The target is ribosomal RNA small subunit methyltransferase G from Syntrophomonadaceae, a member of an enzyme family that methylates 16S ribosomal RNA. The site lies along an exposed strand of its beta sheet and takes in the neighbouring loops and helices.

The target sequence, which may be one domain of the protein, is: MKKEGKLRRFQELLERENKRVNLVSKQMSREELEKHFEDCLEFARYWDATGKLVADIGSGGGLPGMVLAIVFSEGKFCLIEADSKKSAFLTMAGRELNLPNVSVITERVEAIGRDDGFRAMFDFVLVRAVARLNVLVEYGLPLLKRGGLLVAWKGRNCNVELKEAVRALEVIGGQVKDLKAYCLLGGQRYLVAIEKVKETPEAYPRRIGVPEKRPL

The starting design, a minibinder of 65 residues, is: RRKIRFASPEAFEDFFQIYFSRRGERGRATPERIRELQAEVAREAARATDPDLLDRLFERALAQL

The binder's first strand pairs with the target strand running from V102 to T106. Its first helix lies across target residues L53, K76 and C78 and reaches the loop from D115 to M121. All structures here are computed rather than measured, as is each outcome, which comes from comparing how a model rates two predicted interfaces. Every variant makes one change to the running best, initially the starting design.

The first variant changes R to K at position 5, in the binder's strand, where arginine rests against target T91 and shares a backbone hydrogen bond with V104. It ranks lower. The model finds no reliable placement for it, so no new contacts can be described. Lysine keeps the positive charge, which suggests that charge alone is not what this position needs.

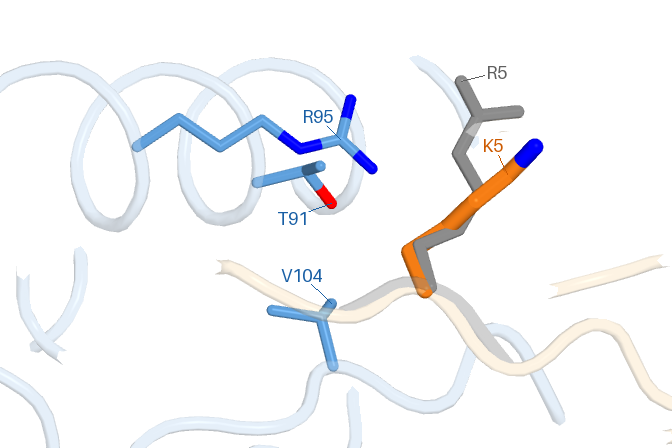
R to K at position 5, with the old side chain in gray, the new one in orange and target residues T91, R95 and V104 in blue. Dashes in these pictures mark polar contacts in a single prediction; the text goes by what most predictions agree on, which may be fewer bonds.

In the first helix, R to Y at position 23 replaces an arginine that lies against target D116 and G117. The ranking is essentially unchanged, and the starting design stays. Tyrosine touches the same loop residues, apparently with no net advantage.

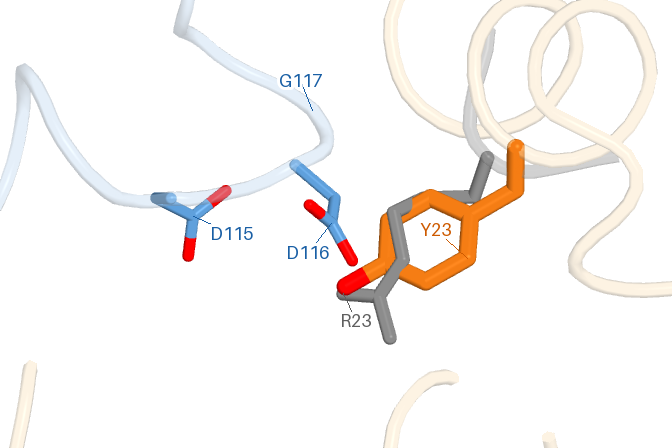
R to Y at position 23, beside target D115, D116 and G117.

One helical turn earlier, Y to S at position 19 removes a ring that contacts target D115, G117 and F118 and hydrogen bonds to D115. By the model, this variant is less likely to bind, and its position on the target is uncertain. Serine has a hydroxyl too, but is probably too short to reach D115 or cover the loop.

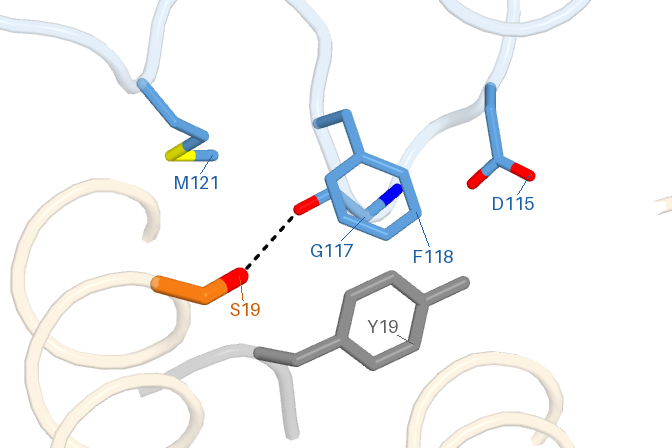
Y to S at position 19, with target D115, G117, F118 and M121.

The change of F to D at position 15 affects a first-helix residue nestled against target C78, F118 and M121. The variant ranks far lower, with no dependable bound arrangement. A likely reason is that aspartate both gives up the ring's hydrophobic contact and brings a charge into a nonpolar patch, where shedding water is costly.

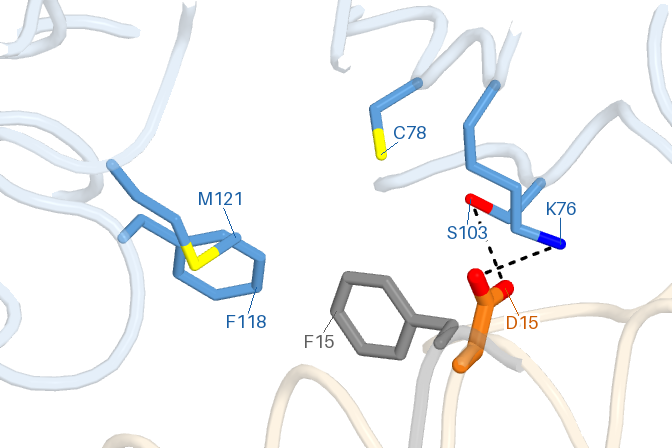
F to D at position 15, among target K76, C78, S103, F118 and M121.

Near the start of that helix, E to S at position 10 shortens a side chain that leans on target P100. The variant ranks about level with the running best and is not kept. Serine only grazes the proline, so the glutamate's contact and charge seem to contribute little.

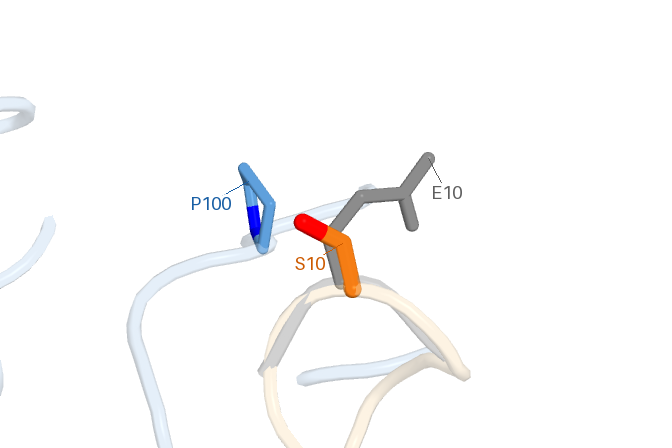
E to S at position 10, next to target P100.

Back in the strand, R to Y at position 5 replaces the arginine that meets target T91 and pairs with V104. The model finds this variant about as likely to bind, and arginine stays. Tyrosine preserves both interactions, while the surrounding contacts shift. Binder R2, I4 and A11 gain contact with target F118, S103 and P100, respectively, but binder F6 loses its hydrogen bond to R95, and A7 loses its contact with G94 and its backbone bond to V102. These shifts may cancel. Arginine and tyrosine both carry a flat group that lysine lacks, which may suit the surface at T91.

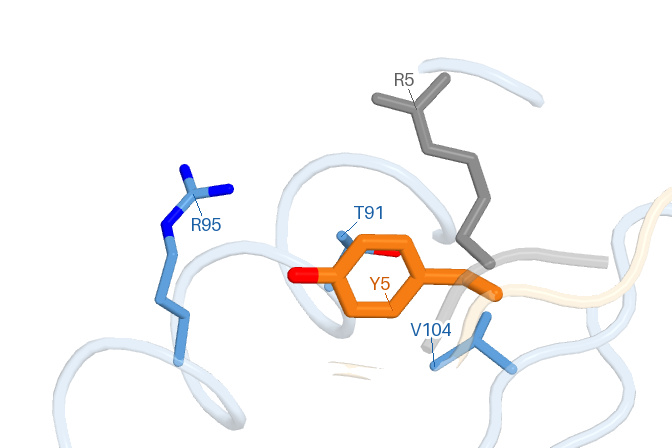
R to Y at position 5, with target T91, R95 and V104.

The change of R to L at position 22 replaces a first-helix arginine that touches target M121 and hydrogen bonds to the backbone of G117, R119 and A120. This variant ranks lower, and the model cannot place it with confidence. Arginine can donate hydrogen bonds to a loop's exposed carbonyls, whereas a leucine side chain cannot, which plausibly explains the drop.

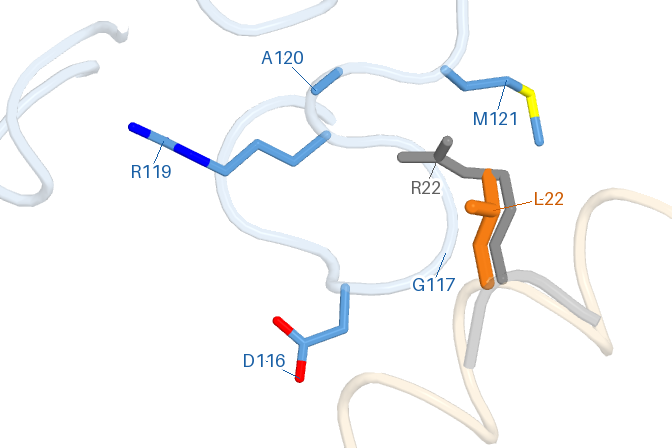
R to L at position 22, facing target D116, G117, R119, A120 and M121.

The same substitution one residue along, R to L at position 23, replaces the arginine lying against target D116 and G117. The variant ranks far higher and becomes the running best. Leucine touches only D116, so the contacts do not explain the gain. Its compact shape and strong preference for helices may steady this segment against the loop in a way that neither flexible arginine nor bulky tyrosine does.

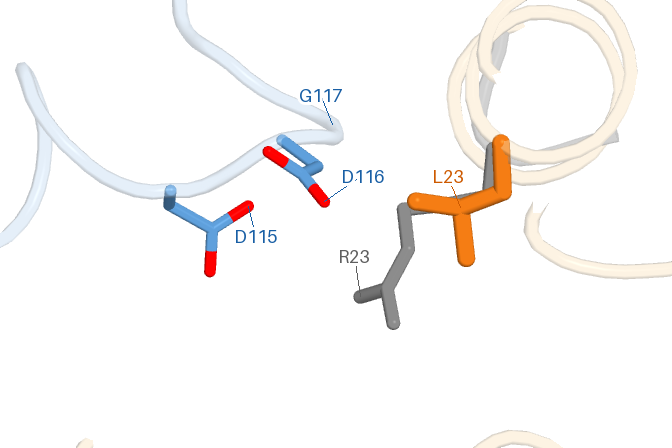
R to L at position 23, beside target D115, D116 and G117.

With L23 in place, R to I at position 22 removes the arginine that bonds to the target loop's backbone and touches M121. By the model, the result is far less likely to bind, and no trustworthy complex emerges. Like leucine, isoleucine offers no side-chain hydrogen bonds, and its branching near the backbone may also strain the helix. The two are tested in different backgrounds, however, so their penalties are not directly comparable.

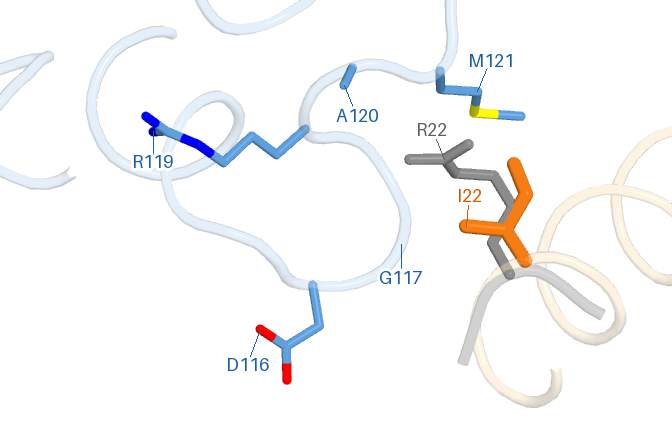
R to I at position 22, facing target D116, G117, R119, A120 and M121.

Just before the binder's strand comes R to F at position 2. In the running best, this arginine lies against target I105 and F118 and forms a salt bridge with D115. The variant ranks far higher and is carried forward. Phenylalanine keeps I105 and F118 and also reaches E107 and I112, and covering this largely hydrophobic patch probably outweighs an exposed salt bridge. Elsewhere, binder I4 exchanges target F118 for S103, binder A7 gains L99, and binder R22 loses its hydrogen bond to A120.

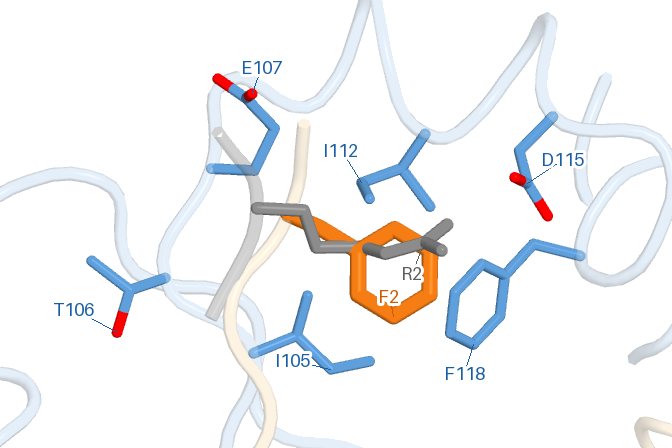
R to F at position 2, among target I105, T106, E107, I112, D115 and F118.

The change of A to I at position 48 falls in a binder loop, at a residue with no lasting contact with the target. The model rates it more likely to bind, so it joins F2 and L23 in the running best. Isoleucine makes no consistent target contact either, and binder R28 ceases to touch target D116. The contacts leave the gain unexplained, although better packing within the binder is one possibility.

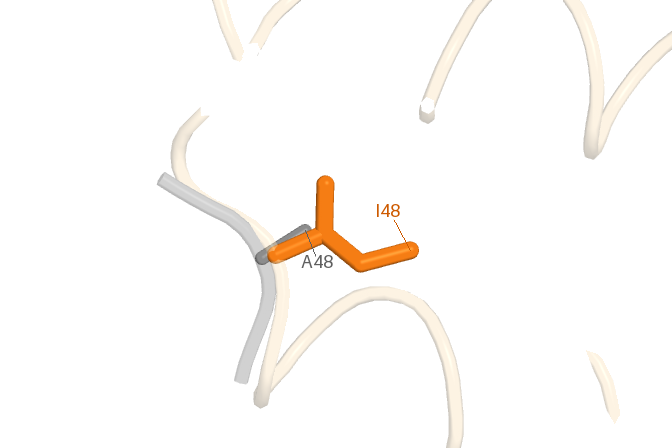
A to I at position 48, with no target residue close enough to be drawn.

Next, Y to F at position 19 removes only the hydroxyl from the tyrosine that bonds to target D115 and lies over G117 and F118. This variant ranks lower. The ring leaves D115, keeps G117 and F118, and now meets L53 and M121. Binder F2 and K3 gain contact with target A111 and T106, binder I4 trades S103 for F118, and binder A7 loses G94 and L99. Together with the serine variant, this suggests that the position needs a hydroxyl held out at the length of a ring.

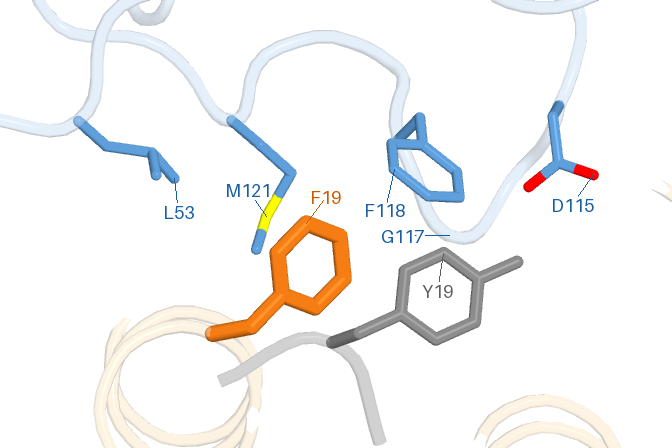
Y to F at position 19, with target L53, D115, G117, F118 and M121.

In the third helix, D to K at position 55 reverses the charge of a residue that forms a salt bridge with target R95. The design ranks far below the running best. Lysine finds no stable partner on the target, binder D52 loses its own bridge to R95, and binder A7 and A11 lose contact with L99 and N101. A positive charge here probably repels R95 and disrupts its pairing with the whole acidic patch.

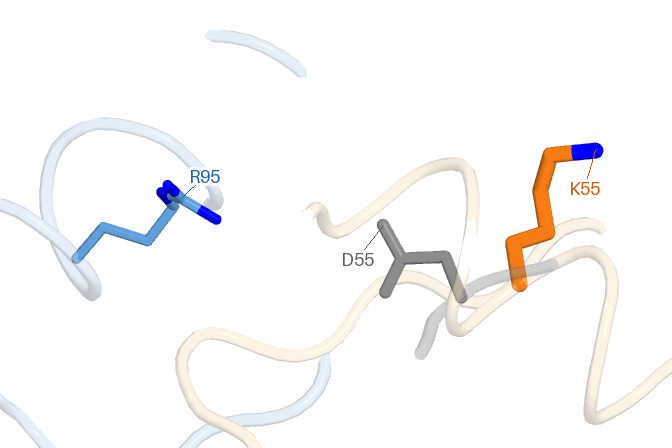
D to K at position 55, near target R95.

The change of F to Y at position 2 adds a hydroxyl to a ring that, in the running best, touches target I105, E107, I112, D115 and F118. Binding becomes less likely, by the model. Tyrosine retains all of these neighbours except D115. So small a difference explains little, but the hydroxyl may be poorly accommodated among the nonpolar side chains.

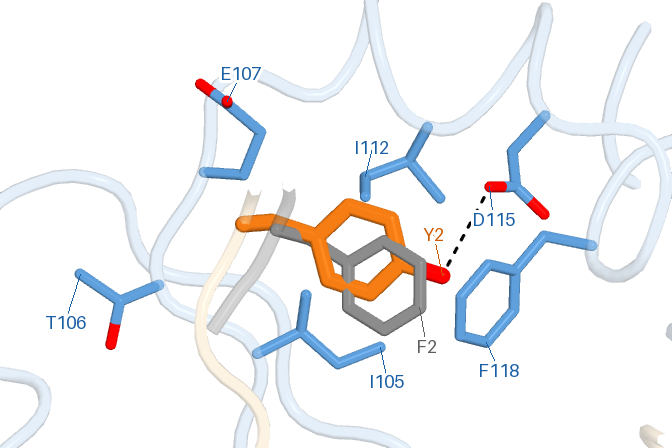
F to Y at position 2, among target I105, T106, E107, I112, D115 and F118.

In the strand, K to V at position 3 alters a residue that pairs with target T106 through a backbone hydrogen bond. The ranking holds about steady, and lysine is retained. Valine makes the same bond, as expected for an interaction that does not involve the side chain.

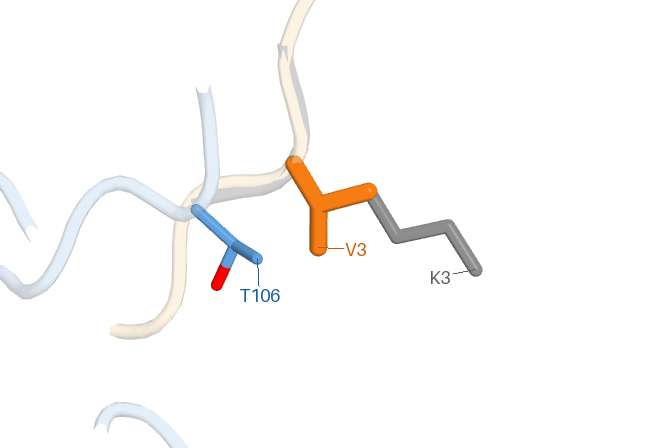
K to V at position 3, alongside target T106.

The change of P to D at position 51 replaces a third-helix proline that sits against target R95. The variant ranks lower and is set aside. Aspartate forms a salt bridge with R95, but binder F2 trades target I105 for A111, binder I4 trades S103 for F118, and binder A7 loses L99. Proline's rigidity may help to orient the binder, while another acid may add little where binder D52 and D55 already engage R95.

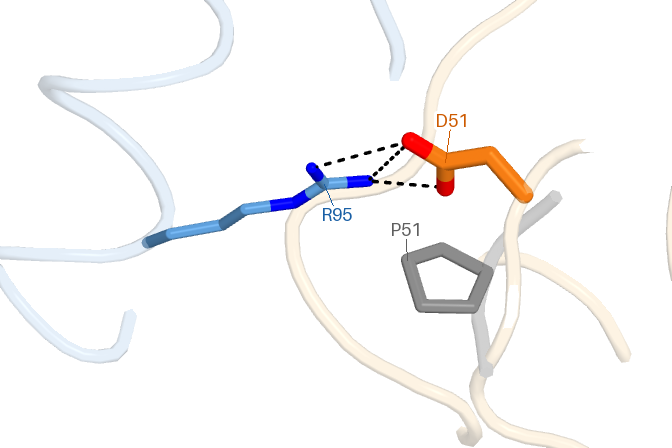
P to D at position 51, near target R95, with the old binder laid onto the new pose.

The best design overall carries R to F at position 2, R to L at position 23 and A to I at position 48. It ranks far higher than the start, and its interface is predicted with confidence.

Its sequence is: RFKIRFASPEAFEDFFQIYFSRLGERGRATPERIRELQAEVAREAARITDPDLLDRLFERALAQL

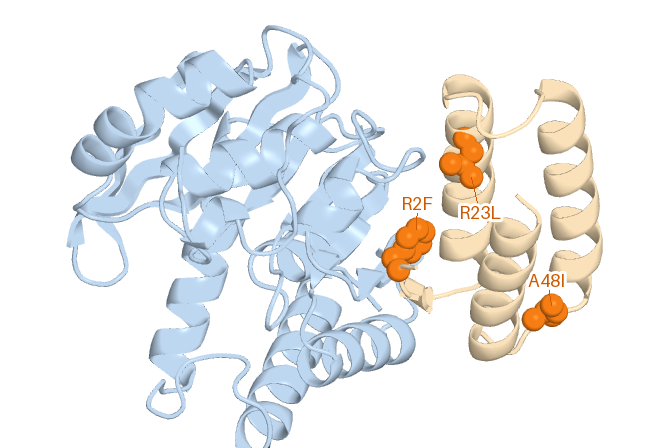
The whole final complex, with the target in pale blue, the binder in pale orange and the side chains that differ from the start as orange spheres.

Against this target, the predictions favor a binder whose strand pairs through the backbone of positions 3, 5 and 7 with target T106, V104 and V102. Beside that strand, they favor nonpolar rings: phenylalanine at position 2 against target I105, I112 and F118, and at position 15 against C78, F118 and M121. The target loop from D115 to M121 is best met by tyrosine at position 19 and arginine at position 22, which supply hydrogen bonds, with leucine at position 23. Target R95 is matched by acidic side chains at positions 52 and 55 and by proline at position 51, while isoleucine is preferred to alanine at position 48, away from the interface.

The model tolerates valine at position 3, tyrosine at position 5 and serine at position 10. It disfavors arginine or tyrosine at position 2, lysine at position 5, an acid at position 15 or 51, loss of either the ring or the hydroxyl at position 19, an aliphatic side chain at position 22, and a positive charge at position 55.